An antibody Fv against bacterial ribosomal protein uS17

We begin with an antibody Fv that sits across strands and loops of its target, the bacterial small ribosomal subunit protein uS17. Its heavy chain (HC) makes mostly polar contacts, while its light chain (LC) covers a more hydrophobic patch. Every structure and outcome I describe is computed, not measured.

Here is the target: MRKTKQGVVVSNKMEKTVVVLVERKFPHPFYGKIVSAKTKFKAHDEKNECQIGDVVEISETRPISRDKRWRITKIMGKTVIKKQHLPKTTKKEESGDSATK

Here is the starting design: VH: QVQLVQSGAEVKKPGSSVKVSCKASGGDFKYLPMHWVRQAPGQGLEYLGYINPKNGKANYNEKFKGRVTITADKSTSTAYMELSSLRSEDTAVYYCAREQRGYLGPDEDYWGQGTMVTVSS VL: DVVMTQSPLSLPVTLGQPASISCRSSQSLQNIMGITYLYWFQQRPGQSPRRLIYKVSNRDSGVPDRFSGSGSGTDFTLKISRVEAEDVGVYYCMQAFYYLWTFGQGTKLEIK

Predicted structure:
Amino acid sequence: MRKTKQGVVVSNKMEKTVVVLVERKFPHPFYGKIVSAKTKFKAHDEKNECQIGDVVEISETRPISRDKRWRITKIMGKTVIKKQHLPKTTKKEESGDSATK
Amino acid sequence: QVQLVQSGAEVKKPGSSVKVSCKASGGDFKYLPMHWVRQAPGQGLEYLGYINPKNGKANYNEKFKGRVTITADKSTSTAYMELSSLRSEDTAVYYCAREQRGYLGPDEDYWGQGTMVTVSS
Amino acid sequence: DVVMTQSPLSLPVTLGQPASISCRSSQSLQNIMGITYLYWFQQRPGQSPRRLIYKVSNRDSGVPDRFSGSGSGTDFTLKISRVEAEDVGVYYCMQAFYYLWTFGQGTKLEIK
Repeated sequence: MRKTKQGVVVSNKMEKTVVVLVERKFPHPFYGKIVSAKTKFKAHDEKNECQIGDVVEISETRPISRDKRWRITKIMGKTVIKKQHLPKTTKKEESGDSATK
Repeated sequence: QVQLVQSGAEVKKPGSSVKVSCKASGGDFKYLPMHWVRQAPGQGLEYLGYINPKNGKANYNEKFKGRVTITADKSTSTAYMELSSLRSEDTAVYYCAREQRGYLGPDEDYWGQGTMVTVSS
Repeated sequence: DVVMTQSPLSLPVTLGQPASISCRSSQSLQNIMGITYLYWFQQRPGQSPRRLIYKVSNRDSGVPDRFSGSGSGTDFTLKISRVEAEDVGVYYCMQAFYYLWTFGQGTKLEIK
């Protein structure tokens, strides 16, 4: 099973290629609190469909070029809460503020 | 700096079609969507749709699907909006506008000067 | 579909007094990276719309600092700290979370 990641398209100025910003969270090795790191990946977009600001899923693939080992598998143009129209305020585990703000 | 220059005002009869052009000055035309918005006299802004110039695909507000066609010509940096089967309620100023989405820094906000389309018998 | 609701729709204000315009979206405009796609436009009589605020609270270049935007989630506000005569016009909020934009109904600001 290939690795997948989710991120936001931050550049689409190359033919069939987009740059995706992926944030990951992990415990700080010394302090234990959750921190984040951001990494940019080049991903293949065969149909030139991605727009800047799109939330996308990328999947690991054999290298297409020196810097391109990922391809777009899903463009998530809808909000991530699309399937939960009503009622939203249940458990309120209102998402982690740092990630959503 | 990007500027959007639209074609001139038009007077049309009901049942005909109109095609408004929007020429962009700037290097980013072929990478950023172009959006179309209209405003009937005394009314608010109404969204029509957009085109992705990179792949030539357009998407439309469902209200206008079937009557509106949006296209782009990368070689001239010009987008077009065509509205068919015109009615008097289509009388409006039609605007083109650049994409507003981005992740770094301020997005560009460029609107054309508007094209008045009057539909009268 | 995202519905954008402004209030008030008509806003008479005395010169020099503050003004506040509310905008509510039917769903969150924030992506998983924390970016919120809410914009404010000003349209003076006879002119094209002009962007004032991008991504909730960021003023565009050349916009006076008496304009400020705030909010989160689904509730957003445009404030003018001291209204001047040149502020007359219609103000719109807009979402660009989706490719297809949605505007609020507009708020007409008038000097009374």

Numbering runs sequentially along each chain. Binder residues carry HC or LC, and the others belong to the target.

HC Asp28 and HC Lys57 form salt bridges with the target's Lys13 and Glu49. HC Asn52, HC Lys54 and HC Asn55 hydrogen-bond to the backbone of target loops. CDR-L1 rests against Val8, Glu23 and Val55, while HC Arg101 and LC Tyr99 both engage Asp54. Each candidate is made from, and compared with, the best design so far, which I call the parent.

1. My guess from the model is that LC Asn31 to Ser leaves binding about unchanged. In CDR-L1, the asparagine leans on the target's Val55, which the shorter serine only grazes. The Fv moves, and HC Lys57 loses its salt bridge with Glu49, apparently at little cost. We keep the parent.

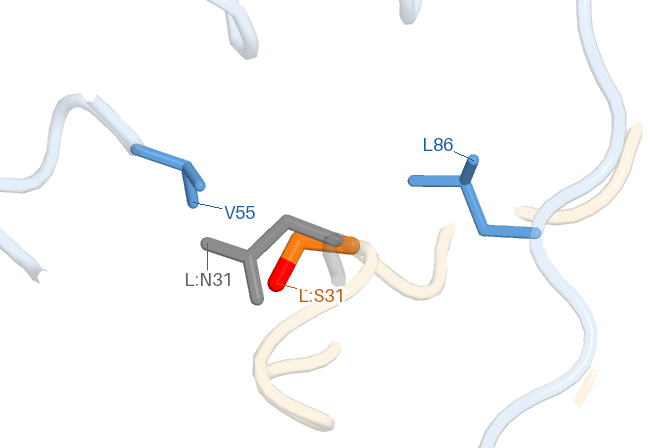
LC Asn31 to Ser near target Val55 and Leu86, with the old side chain gray, the new one orange and target residues blue. These views use one predicted model apiece and draw its polar contacts as dashes; only those that persist from model to model count as bonds in the text.

2. Provided LC Gly34 to Gln is present, the binder's hold is predicted to stay much the same. Neither residue makes a lasting contact from this CDR-L1 position, so the added amide seems to find no partner. The parent stays.

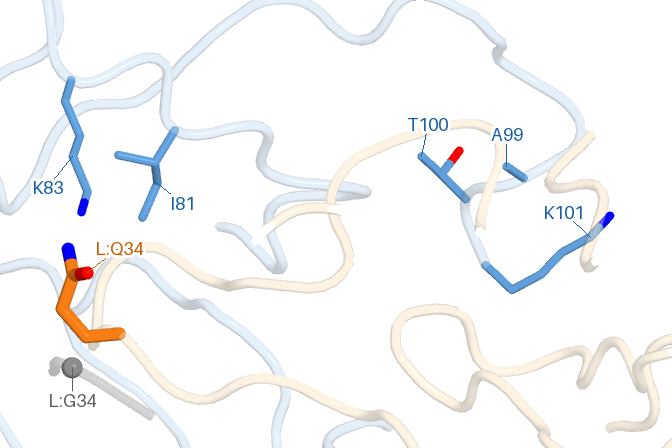
LC Gly34 to Gln, with target residues including Ile81 and Lys83.

3. When LC Tyr99 to Arg is modeled, the complex is stabilized. In CDR-L3, the tyrosine's hydrogen bond to Asp54 becomes a salt bridge, and the arginine also bonds to the backbone of Glu49 while staying against Gln51. These gains plausibly outweigh its closeness to the positive Lys78, although the Fv also repositions, bringing LC Ile32 onto Gln6. This candidate becomes the parent.

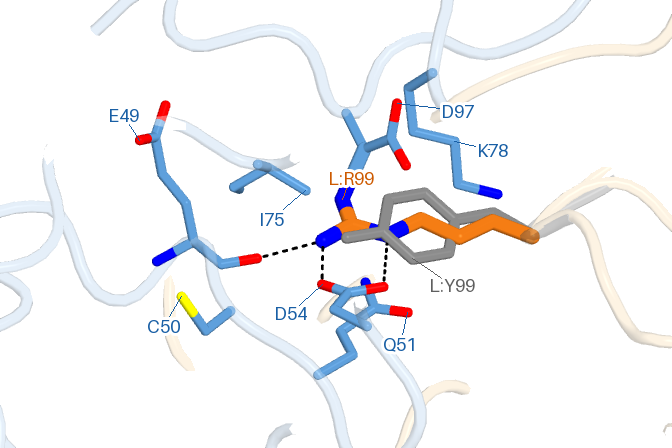
LC Tyr99 to Arg, with target residues including Glu49, Gln51, Asp54 and Lys78.

4. I expect that HC Tyr31 to Asn, together with HC Pro33 to Leu, strengthens binding. Both lie in CDR-H1. The asparagine keeps a backbone hydrogen bond to Asn12 and settles against that residue, giving up the tyrosine's contacts with Lys13. The leucine touches Gln51 as proline does, but adds a backbone hydrogen bond to it, perhaps because it has the amide hydrogen that proline lacks. I cannot divide the credit, and both mutations go into the new parent.

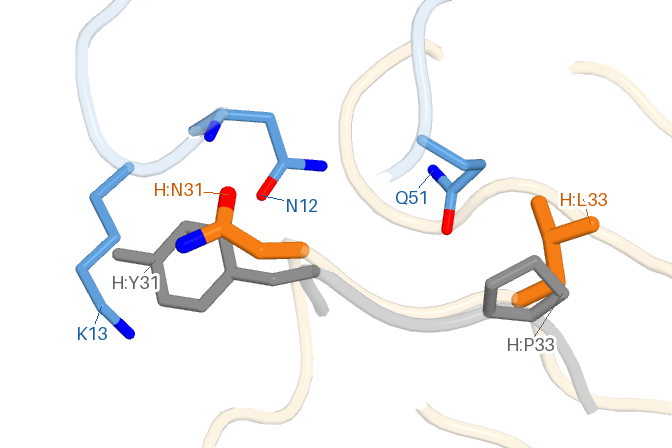
HC Tyr31 to Asn and HC Pro33 to Leu, with target Asn12, Lys13 and Gln51.

5. With HC Lys54 to Arg and LC Tyr98 to Asn present, the predicted hold loosens. In CDR-H2, the lysine bonds to the backbones of both Asn12 and Met14, and arginine keeps only the first bond. In CDR-L3, the tyrosine lies along Gly77, Thr79, Val80 and Ile81, whereas asparagine meets only Lys78. Either loss could be responsible, and neither mutation is kept.

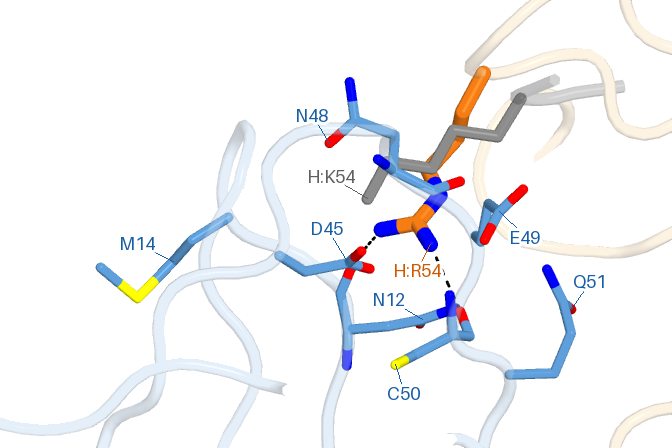
HC Lys54 to Arg, with target residues including Asn12, Met14 and Asn48.

6. When HC Asp28 to Glu is modeled, the complex is essentially unaffected. The longer acid fails to keep the salt bridge from CDR-H1 to Lys13, which suggests that this pairing contributes little, as is common for charges open to water. We stay with aspartate.

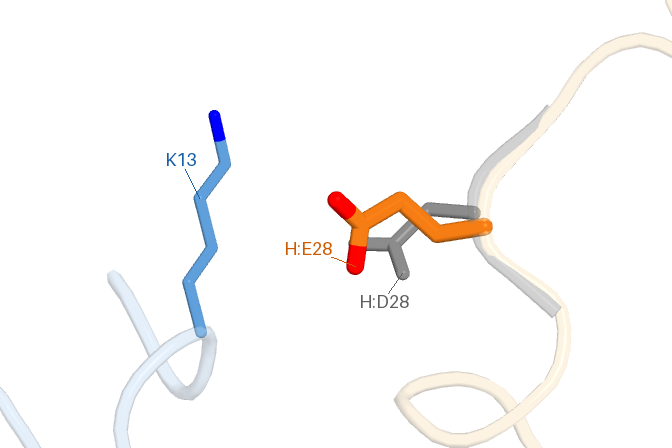
HC Asp28 to Glu, with target Lys13.

7. My reading of the prediction is that HC Asn55 to Ile greatly weakens binding. The parent's asparagine, in CDR-H2, hydrogen-bonds to the backbone of Lys47. Isoleucine rests against Asn48, but its side chain cannot make that bond. Contacts with Glu15, Val55 and Met76 also drop away elsewhere as the Fv moves, so the amide may help set the whole orientation. The parent stands.

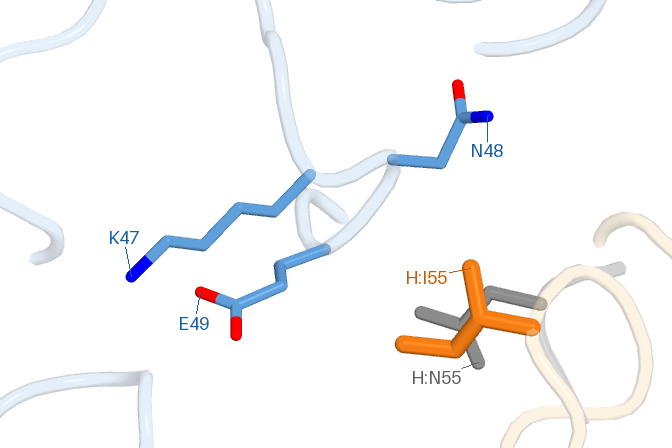
HC Asn55 to Ile, with target Lys47, Asn48 and Glu49.

8. Provided HC Lys54 to His and LC Arg99 to Asn are both present, the hold is expected to loosen sharply. Histidine trades the lysine's bonds to the Asn12 and Met14 backbones for one to Glu15. The short asparagine loses the arginine's grip on Glu49, Asp54 and Lys78. HC Arg101 picks up a salt bridge to Asp54, but that apparently cannot make up for disturbing both sites. We keep neither mutation.

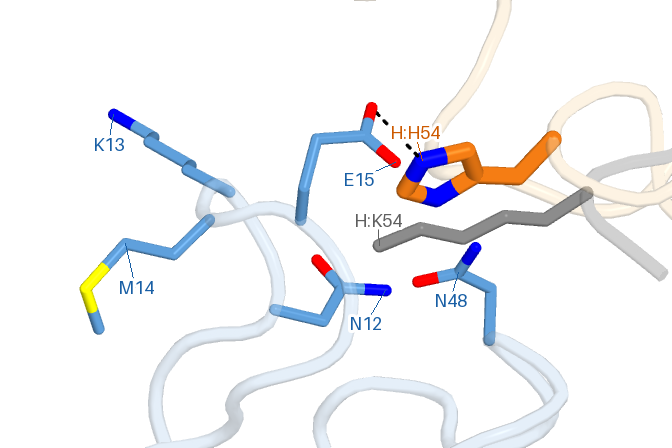
HC Lys54 to His, with target residues including Asn12, Met14 and Glu15.

9. When LC Tyr98 to Thr and LC Arg99 to Pro are modeled together, the complex is destabilized. Threonine no longer reaches the target loop from Gly77 to Ile81. Proline still touches Lys78 but has no hydrogen-bond donor for Glu49 or Asp54. CDR-L3 thus loses surface and polar contacts at once, and I cannot separate their effects. The parent remains.

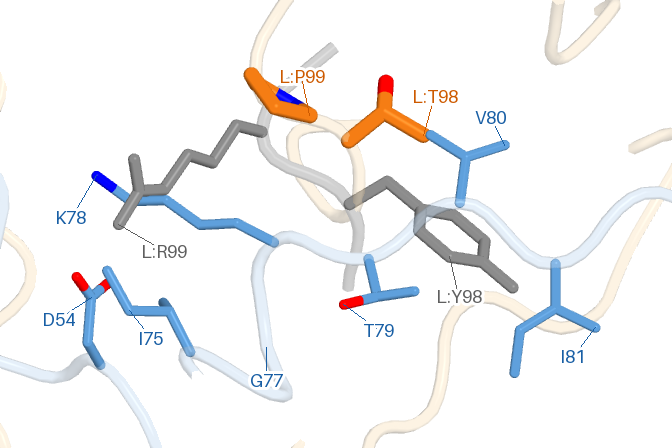
LC Tyr98 to Thr and LC Arg99 to Pro, with target Asp54, Ile75 and Gly77 through Ile81.

10. My guess from the model is that LC Arg99 to Tyr leaves binding about where it is. The restored tyrosine hydrogen-bonds to Asp54 and lies against Gln51 and Lys78, while HC Arg101 takes over the salt bridge. So in this parent, either long side chain seems to serve. The contacts do not fully explain why arginine's earlier advantage disappears. We retain the arginine.

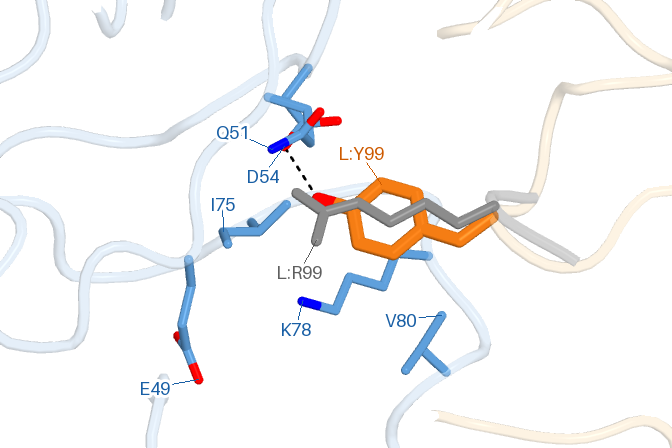
LC Arg99 to Tyr, with target residues including Gln51, Asp54 and Lys78.

11. With HC Asn55 to Val in place, the computed hold loosens. Like isoleucine, valine sits against Asn48 and forfeits the hydrogen bond to the Lys47 backbone, though the penalty is smaller. The two results suggest that a branched hydrocarbon is a poor substitute for the amide here. Asparagine stays.

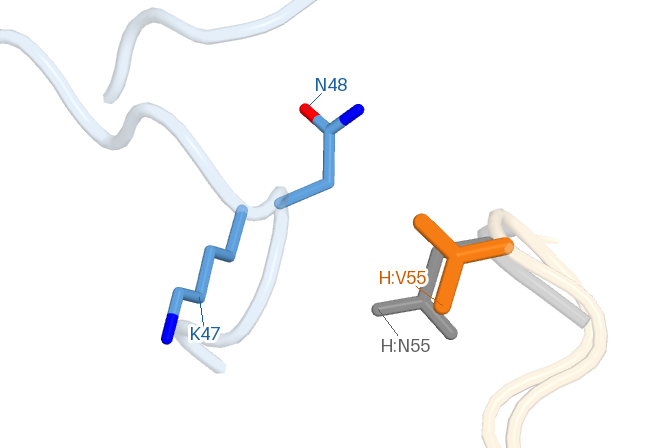
HC Asn55 to Val, with target Lys47 and Asn48.

12. When HC Lys57 to Ser is modeled, the complex is about as stable as before. In this parent the CDR-H2 lysine only brushes Lys47, so there is probably little to lose when serine falls out of reach. The mutation is not carried forward.

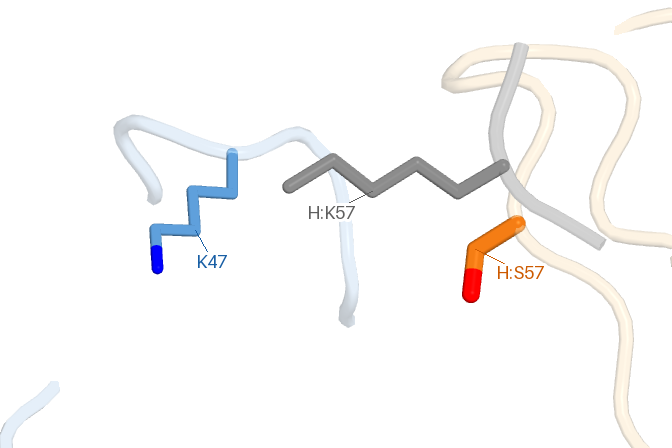
HC Lys57 to Ser, with target Lys47.

13. I expect that HC Lys54 to Gln, paired with LC Met33 to Trp, weakens binding severely. Glutamine bonds to Glu15 instead of the Asn12 and Met14 backbones, and HC Lys30 loses its salt bridge to Glu15. In CDR-L1, tryptophan keeps the methionine's contact with Val55 and adds Gly7. The lost bonds are a plausible cause, but the bulky ring may share the blame. We keep the parent.

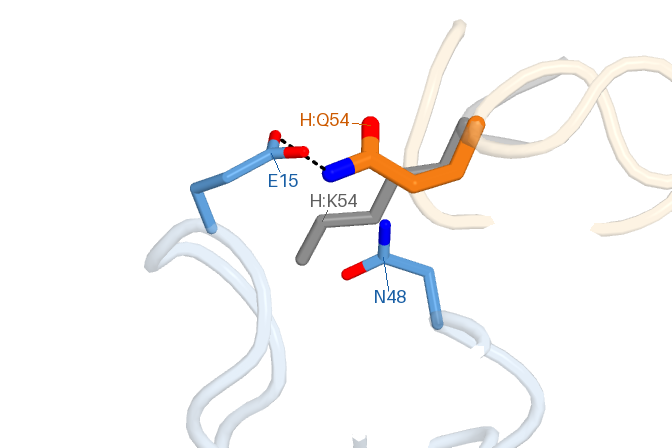
HC Lys54 to Gln, with target Glu15 and Asn48.

14. Provided LC Arg99 to Thr is present, the hold is predicted to slacken. Threonine merely skims Lys78 and Thr79, leaving no bond to Glu49 or Asp54. Since tyrosine is tolerated here, I infer that reaching Asp54 with a donor matters more than charge alone. Arginine remains.

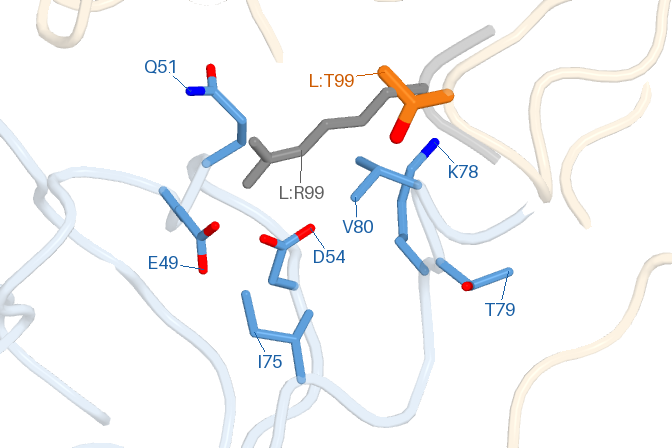
LC Arg99 to Thr, with target residues including Glu49, Asp54, Lys78 and Thr79.

15. When LC Asn31 to Phe and LC Tyr37 to Phe are modeled, the complex is largely unaffected. The first ring settles onto Val55 and Met76, while the second stays at the fringe of Gly53 and Val55, much like the tyrosine. LC Met33 meanwhile leaves Val55, so CDR-L1 may just be exchanging one hydrophobic contact for another. Neither mutation is kept.

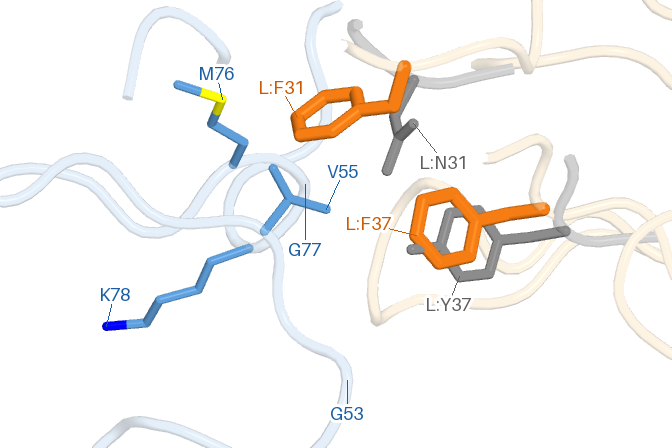
LC Asn31 to Phe and LC Tyr37 to Phe, with target residues including Gly53, Val55 and Met76.

16. My reading of the prediction is that LC Ile32 to Leu makes little difference to binding. Isoleucine touches Val55 and Met76 from CDR-L1, and leucine keeps only Met76. This patch seems to accept either shape, and the parent is unchanged.

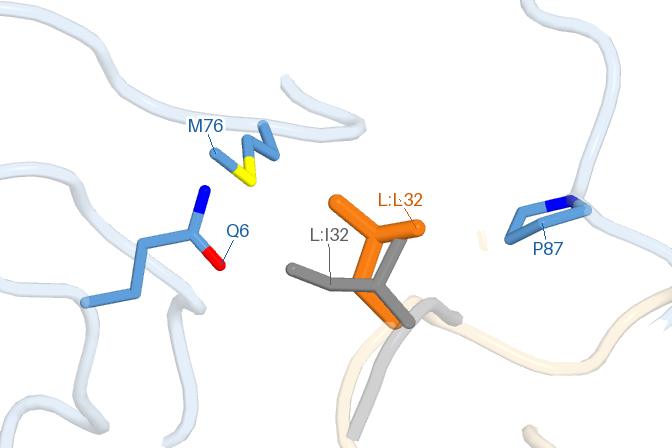
LC Ile32 to Leu, with target Gln6, Met76 and Pro87.

17. With LC Asn31 to Val present, the predicted hold tightens. The asparagine hardly reaches Val55 and the valine has no consistent partner, so direct contacts do not explain it. The effect may come from the Fv reseating: LC Met33 moves from Val55 to Leu21 and Glu23, HC Arg101 meets Ile52, and LC Ile32 leaves Met76. This candidate becomes the parent.

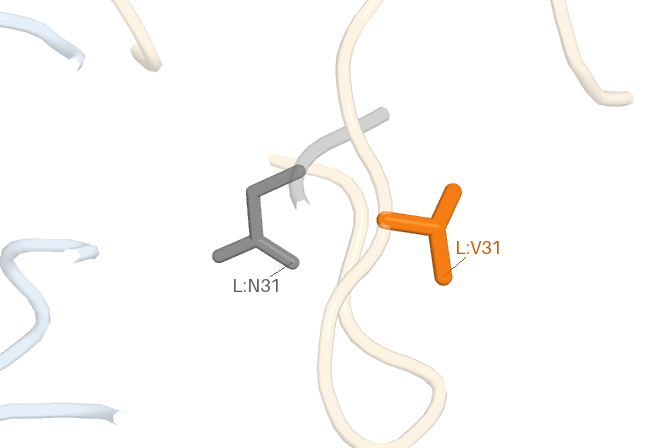
LC Asn31 to Val, with no target residue near enough to be drawn.

18. When LC Tyr98 to Glu is modeled, the complex is destabilized. The ring covers Gly77, Thr79 and Val80, an uncharged surface where glutamate finds no footing. Its neighbors suffer too, as LC Phe97 leaves Val55 and Met76 and LC Arg99 leaves Lys78. The tyrosine probably helps seat the whole of CDR-L3, and we keep it.

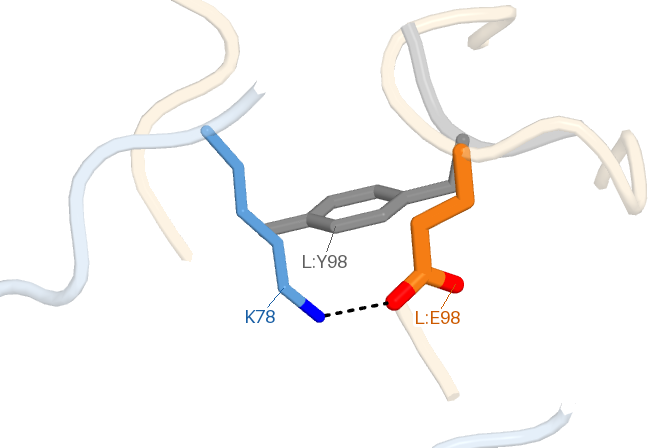
LC Tyr98 to Glu, with target Lys78.

The best design overall is candidate 17, which carries HC Tyr31 to Asn, HC Pro33 to Leu, LC Asn31 to Val and LC Tyr99 to Arg. It is predicted to bind far better than the start, with moderate confidence in the modeled interface.

Here is its sequence: VH: QVQLVQSGAEVKKPGSSVKVSCKASGGDFKNLLMHWVRQAPGQGLEYLGYINPKNGKANYNEKFKGRVTITADKSTSTAYMELSSLRSEDTAVYYCAREQRGYLGPDEDYWGQGTMVTVSS VL: DVVMTQSPLSLPVTLGQPASISCRSSQSLQVIMGITYLYWFQQRPGQSPRRLIYKVSNRDSGVPDRFSGSGSGTDFTLKISRVEAEDVGVYYCMQAFYRLWTFGQGTKLEIK

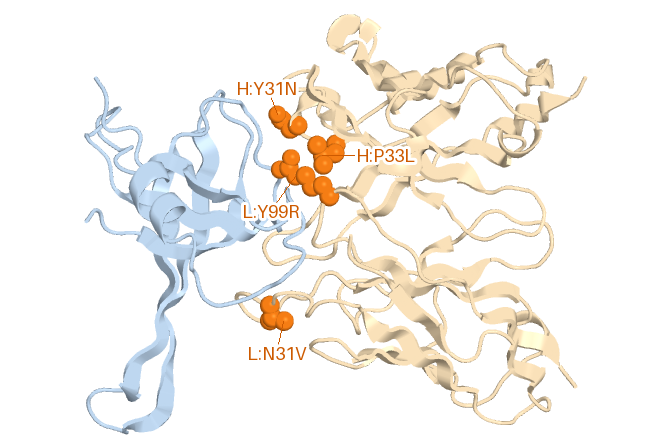
The whole final complex, with the target pale blue, the binder pale orange and side chains that differ from the start as orange spheres.

So what does this target want? On the heavy chain, the predictions favor side chains that donate hydrogen bonds to loop backbone. That means an amide at HC 55 for Lys47 and Asn48, and probably lysine at HC 54 for Asn12 and Met14, though that lysine is never changed alone. They also favor HC Asn31 and HC Leu33 as a pair, facing Asn12 and Gln51.

On the light chain, they favor tyrosine's broad ring at LC 98, against the loop from Gly77 to Val80, and a long donor at LC 99, arginine or tyrosine, that reaches Asp54. Valine is preferred at LC 31, apparently for indirect reasons, while HC 28, HC 57, LC 32 and LC 34 tolerate the substitutions tried. What the predictions tell us to avoid is a branched hydrocarbon at HC 55, an acid or probably a small polar residue at LC 98, and a short side chain at LC 99.